A tryptophan, midway along a run of five at the end of the chain, was the landmark of this site. It belonged to our target, a GST N-terminal domain-containing protein from Triparma, and against it lay a helical minibinder of 64 residues. Every structure and binding effect here was computed rather than measured.

The target: MRITLYTHPMCPFAQKAAIALNYAFPDYTSQTVNLYSSSGPFPKSKLREVESNYGLTPKGYIPVLLHEVEGSDPVCLQESDDILDYIVSLDESLKPSNLANHNTVRRAVKALPTNTNKPDSLLTTLDGVCSTSAFLGGDSFSTTDCIALPFLQRIKETHSLEGFDRLNEYYSKVEGEEYYKKSCSSEWWWWW

The starting binder, our first lead: MDEELIKKLVKEALENLEEIKGMNPRELWKWIYKDFFDYPFKSQREEYDFFVKFMERLKEELKK

Predicted structure:
Amino acid sequence: MRITLYTHPMCPFAQKAAIALNYAFPDYTSQTVNLYSSSGPFPKSKLREVESNYGLTPKGYIPVLLHEVEGSDPVCLQESDDILDYIVSLDESLKPSNLANHNTVRRAVKALPTNTNKPDSLLTTLDGVCSTSAFLGGDSFSTTDCIALPFLQRIKETHSLEGFDRLNEYYSKVEGEEYYKKSCSSEWWWWW
Amino acid sequence: MDEELIKKLVKEALENLEEIKGMNPRELWKWIYKDFFDYPFKSQREEYDFFVKFMERLKEELKK
Repeated sequence: MRITLYTHPMCPFAQKAAIALNYAFPDYTSQTVNLYSSSGPFPKSKLREVESNYGLTPKGYIPVLLHEVEGSDPVCLQESDDILDYIVSLDESLKPSNLANHNTVRRAVKALPTNTNKPDSLLTTLDGVCSTSAFLGGDSFSTTDCIALPFLQRIKETHSLEGFDRLNEYYSKVEGEEYYKKSCSSEWWWWW
Repeated sequence: MDEELIKKLVKEALENLEEIKGMNPRELWKWIYKDFFDYPFKSQREEYDFFVKFMERLKEELKK
């Protein structure tokens, strides 16, 4: 089988899927899509061709996941949350064990802008969740962490986490993990 | 989308090319953030789309 993620280093929505794949299927194929120009090596129009070939509305939005299994119809998915649910169907260890915490985190992330003037509500929510479980979705790493970490990364680049002691302890634990680190940096030229 | 703000930010980036030329897009976003930290984005999608549009316009000007 082969998994391809159509992605871009700047996209926090694609990063959710990248973190999950780095954890569960680290040999997946990553294909960068040019977000800023139609003249690059993999423009949005090329992503639309992929989407069309697999029967999807050709939006040209990342992330897109393509899962090919020899002898089976391929699965091609749009939308980061649907992609995460699919990855859980392939590796149930990523399923959150605390659904209440999962839903709380998901709603808080969806409601608040990253890298803007209002991170405190999200940070307070995440800090509170960290007081009740070792990871954001329960006792072990799950898709709940995948949903929150891209945005927490971006907030931390421009805001202090001072005063959110439980969240800081959580982040200190995760920031050194390869599945997260691989999703956080990419050498790439900003002209793309 | 606030086209006037995008025009202003692109102009500022063009006027400061020496300072920003070596930055990756995340570094550039942090640098330009100083001019819109009070902007009332309603969602992370809106903020992300705004940055993508800013980058698109900046690249168009740099091709000239």

## Mutant 1: E47D, V52L

We began in binder helix 3, where E47 rested against target T116 and V52 against target Y36. The prediction classed this mutant as affinity-reducing. It could not be placed reliably on the target, so contacts offered no explanation.

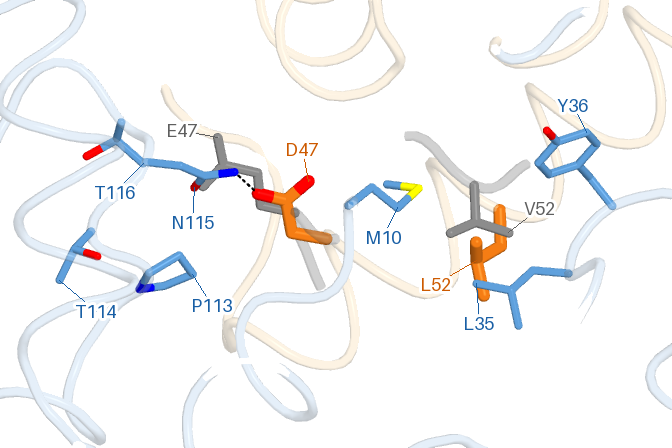
E47D and V52L near target Y36 and T116, with old side chains gray, new ones orange and target residues blue. Each close-up shows one of several predicted models, with close polar atoms joined by dashes; the description keeps to bonds found in a majority of the models.

## Mutant 2: F41Y, Q44Y, L62V

Loop residue F41 touched target T116. In helix 3, Q44 nestled among target F13, V109, L112, P113 and F151, while L62 met the tryptophan tail. With these substitutions, the modelled complex was weaker, and its arrangement uncertain. Tyrosine may have crowded position 44, but that change was not isolated.

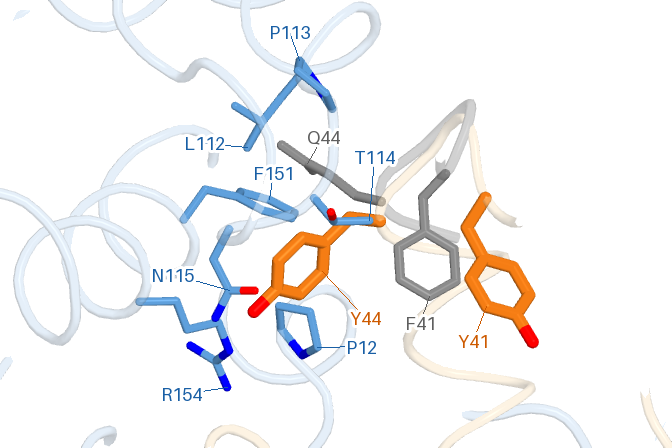
Q44Y and F41Y near target P113, T114 and F151.

## Mutant 3: F41E

Next F41, the partner of target T116, changed alone. When F41E entered the current lead, predicted binding declined. No dependable structure emerged, but a carboxylate plausibly made a poor replacement for the ring's packing surface.

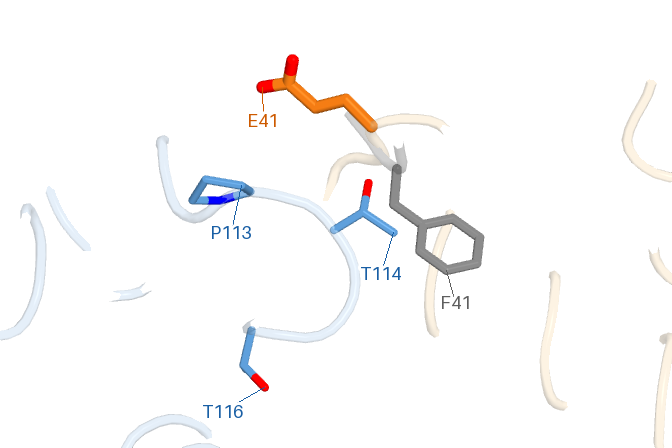
F41E beside target P113, T114 and T116.

## Mutant 4: Y48F

Y48, in helix 3, lay against target C11, P12 and F13. After Y48F, the binder was predicted to bind tighter, and it became the current lead. Phenylalanine kept those neighbours and added target M10 and L35. This largely nonpolar patch probably preferred a ring without a hydroxyl, a group that is costly to bury without a hydrogen-bond partner.

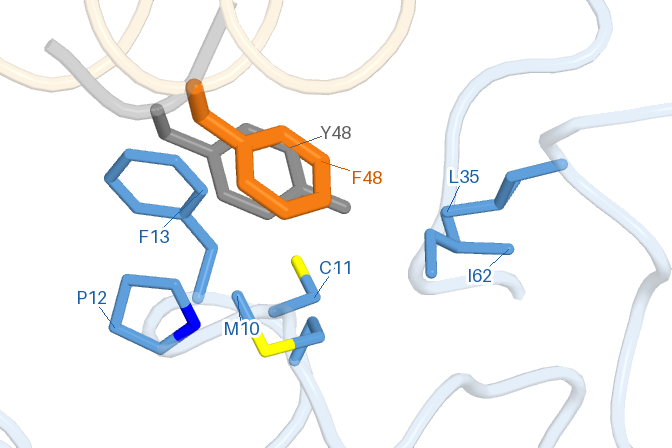
Y48F among target M10, C11, P12, F13 and L35.

## Mutant 5: S43L

S43, in the loop before helix 3, had no lasting contact with the target. Given S43L, the mutant was expected to fall far short of the current lead in binding. Leucine found no steady partner either, and the contacts left this large loss unexplained.

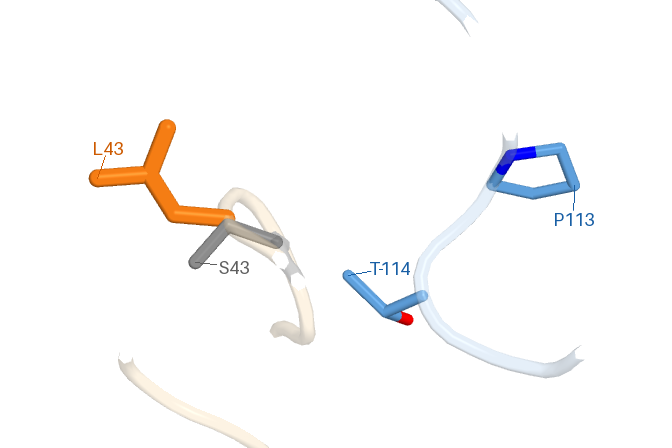
S43L near target P113 and T114.

## Mutant 6: I20V, K30E, F48L

I20 in helix 1 grazed target W190, K30 in helix 2 hydrogen-bonded to the backbone of target E157, and F48 occupied the nonpolar patch. The computed verdict was strongly affinity-reducing, with no trustworthy placement. Leucine may have underfilled the patch, or glutamate repelled E157; the effects could not be separated.

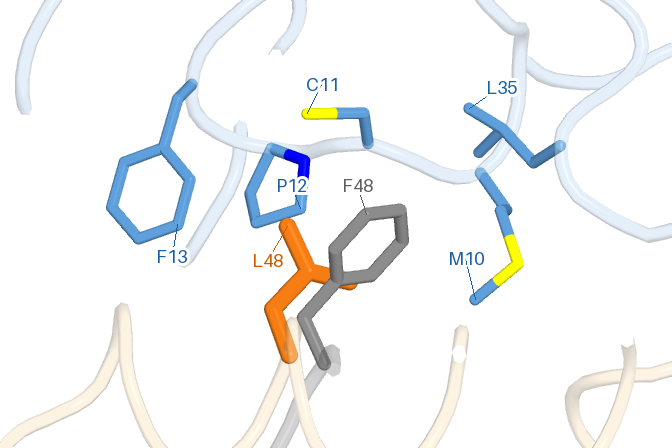
F48L among target M10, P12, F13 and L35.

## Mutant 7: F37R, K59V

Loop residue F37 had no steady partner, while K59 in helix 3 touched target Y36 and W192 and bonded to the W191 backbone. With both substitutions, the predicted complex was tighter, and both were carried forward. R37 only brushed target T116 and N117, and V59 lay against W191. Valine may have suited that aromatic surface, though neither substitution could claim the credit alone.

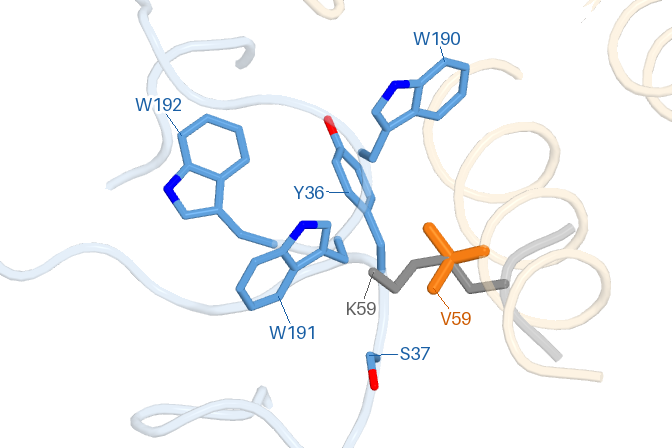
K59V near target Y36, W191 and W192.

## Mutant 8: R37A, E47I, F51M

R37 skimmed target T116 and N117; in helix 3, E47 hydrogen-bonded to target T114 and F51 touched M10. When these substitutions entered the current lead, predicted binding held steady, and they were not kept. I47 still met T114 and M51 still met M10, so preserved packing may have sufficed.

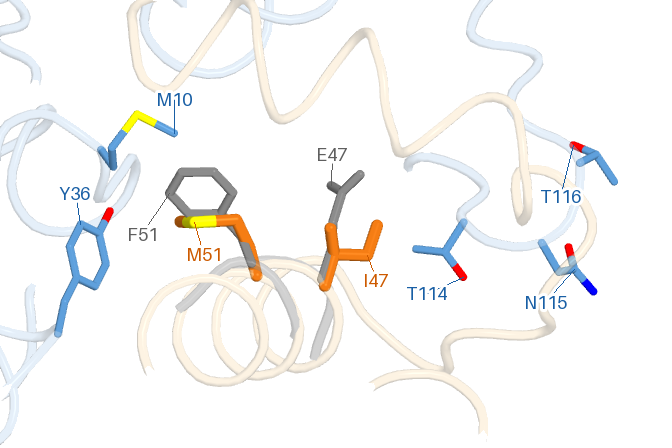
E47I and F51M near target T114 and M10.

## Mutant 9: N24Y, F41I, F51Q

Loop residue N24 lightly touched target S186 and W188, F41 covered target T114 and T116, and F51 met M10. After these substitutions, the binder was predicted to bind more loosely. Y24 spread across target S186 to W188, but I41 lost T116 and Q51 hardly reached M10. Lost aromatic packing may have outweighed the added contact.

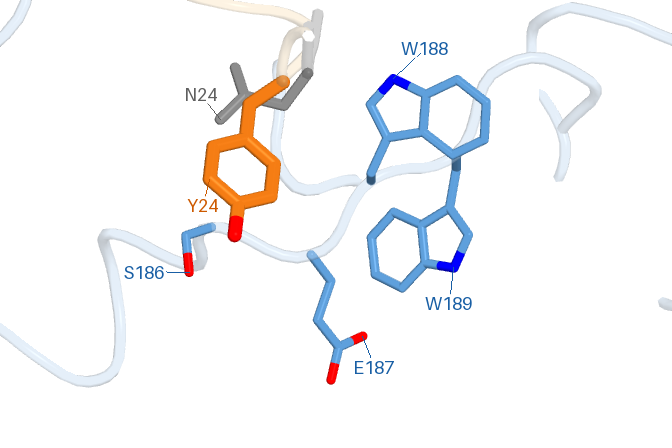
N24Y beside target S186, E187 and W188.

## Mutant 10: P25D

P25 opened helix 2, against target M10 and W188. Given P25D, the mutant was expected to surpass the current lead in binding, and it took over. Aspartate kept both neighbours and hydrogen-bonded to target Y36, a plausible source of the gain. Elsewhere, binder W29 reached M10, and binder E56 formed a salt bridge with target K44.

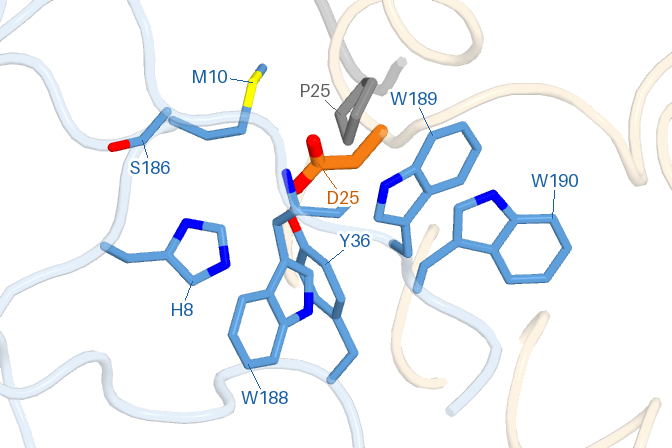
P25D among target M10, Y36 and W188.

## Mutant 11: E47Y, M55W

In helix 3, E47 leaned on target T114, and M55 on target Y36 and W190. This pair was classed computationally as affinity-reducing. Y47 moved to target N115, W55 traded W190 for W189, and binder M23, L28 and L58 lost contacts with W190. One or both larger rings may have disturbed the fit.

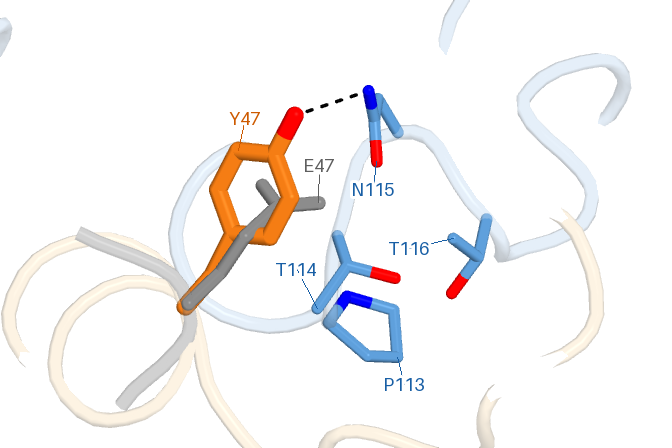
E47Y near target T114, N115 and T116.

## Mutant 12: M55I

Then M55, still against target Y36 and W190, changed alone. With M55I, the modelled complex was about as tight, so methionine stayed. Isoleucine kept Y36 and also switched to W189, suggesting that this exchange of tryptophans was not costly in itself.

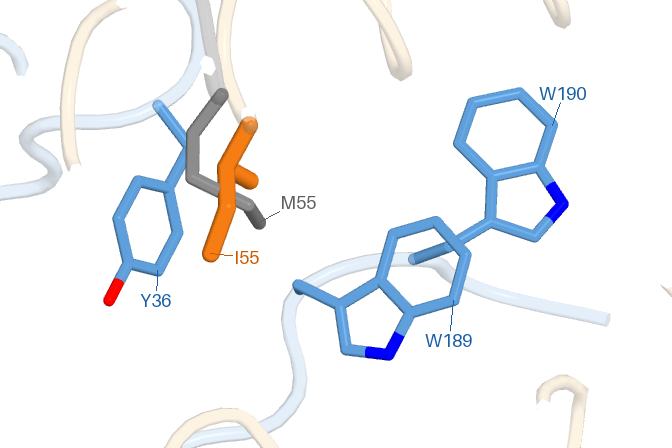
M55I beside target Y36, W189 and W190.

## Mutant 13: N24K

N24 now rested on target W189. When N24K was introduced, predicted binding held steady, and the current lead stood. Lysine lay along target S186 to W188, and binder D25 gained hydrogen bonds to the E187 backbone. Contacts lost at target W190 may have offset these gains.

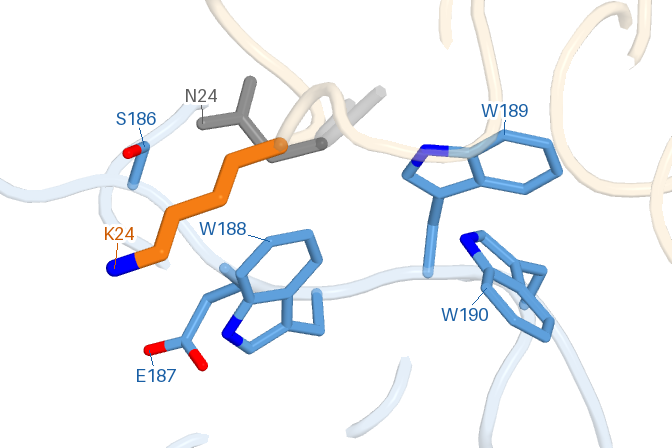
N24K alongside target S186 to W190.

## Mutant 14: K42S

Loop residue K42 only grazed target P113. After K42S, the binder was expected to bind as before, and lysine stayed. Serine made no lasting contact, consistent with a position on the fringe of the interface.

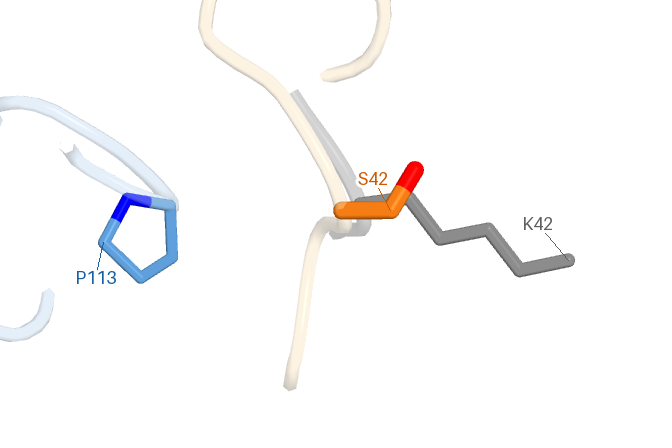
K42S near target P113.

## Mutant 15: Q44A

Q44 touched target F13 and F151 and hydrogen-bonded to the target backbone at V109, L112 and P113. Given Q44A, the mutant was expected to roughly equal the current lead in binding, and it was not adopted. Alanine retained only F151. Perhaps glutamine's bonds barely repaid the cost of shedding water, or a new backbone bond from binder R37 to target N117 compensated.

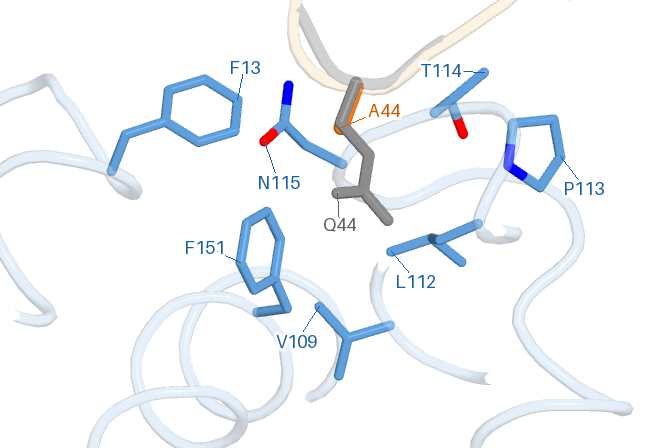
Q44A among target F13, V109, L112, P113 and F151.

## Mutant 16: G22K, N24K, L62V

G22, ending helix 1, brushed target W189, N24 rested on that same tryptophan, and L62 met target W190. With all three substitutions, the predicted complex was tighter, and the mutant became the current lead. K22 grazed target W188, K24 lay along S186 to W188, and V62 met W189, while binder K21 engaged W190. Since N24K alone had been neutral, the gain probably needed at least one of its companions.

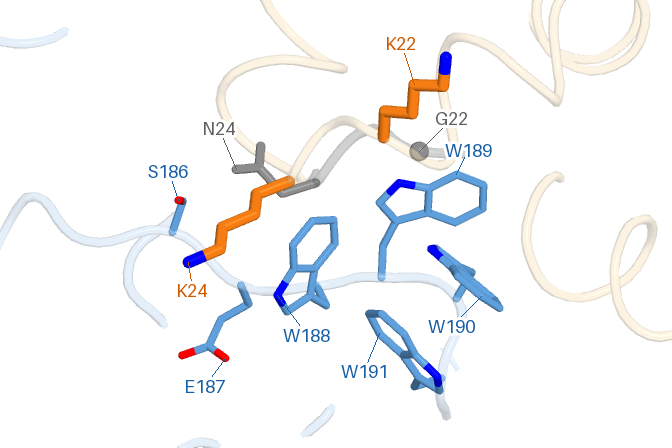
N24K and G22K alongside target S186 to W191.

## What the target wanted

That mutant was the best overall, predicted to bind far better than the start, with a confidently modelled interface. It carried G22K, N24K, P25D, F37R, Y48F, K59V and L62V.

Its sequence: MDEELIKKLVKEALENLEEIKKMKDRELWKWIYKDFRDYPFKSQREEFDFFVKFMERLVEEVKK

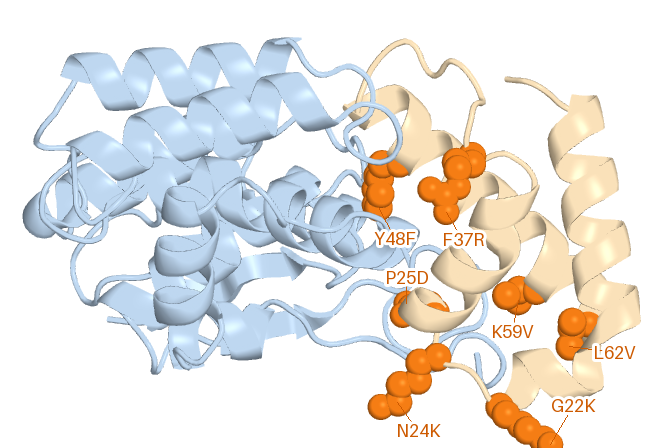
The final complex, with the target pale blue, the binder pale orange and the substituted side chains as orange spheres.

The predictions most clearly favored two binder residues: phenylalanine at 48, on the nonpolar patch around target P12 and F13, and aspartate at 25, accepting a hydrogen bond from target Y36. With less direct evidence, they favored modest nonpolar side chains at 55, 59 and 62 against the tryptophan tail, nonpolar packing at 51, and positive charges at 26 and 30 near target E157. Lysines at 22 and 24 were favored only as part of a combination.

They also favored keeping phenylalanine at 41 and serine at 43, while tolerating smaller residues at 42 and 44. They argued against glutamate at 41 and especially leucine at 43 and, from combined substitutions only, cautioned against leucine at 48, glutamate at 30 and large rings at 44, 47 or 55.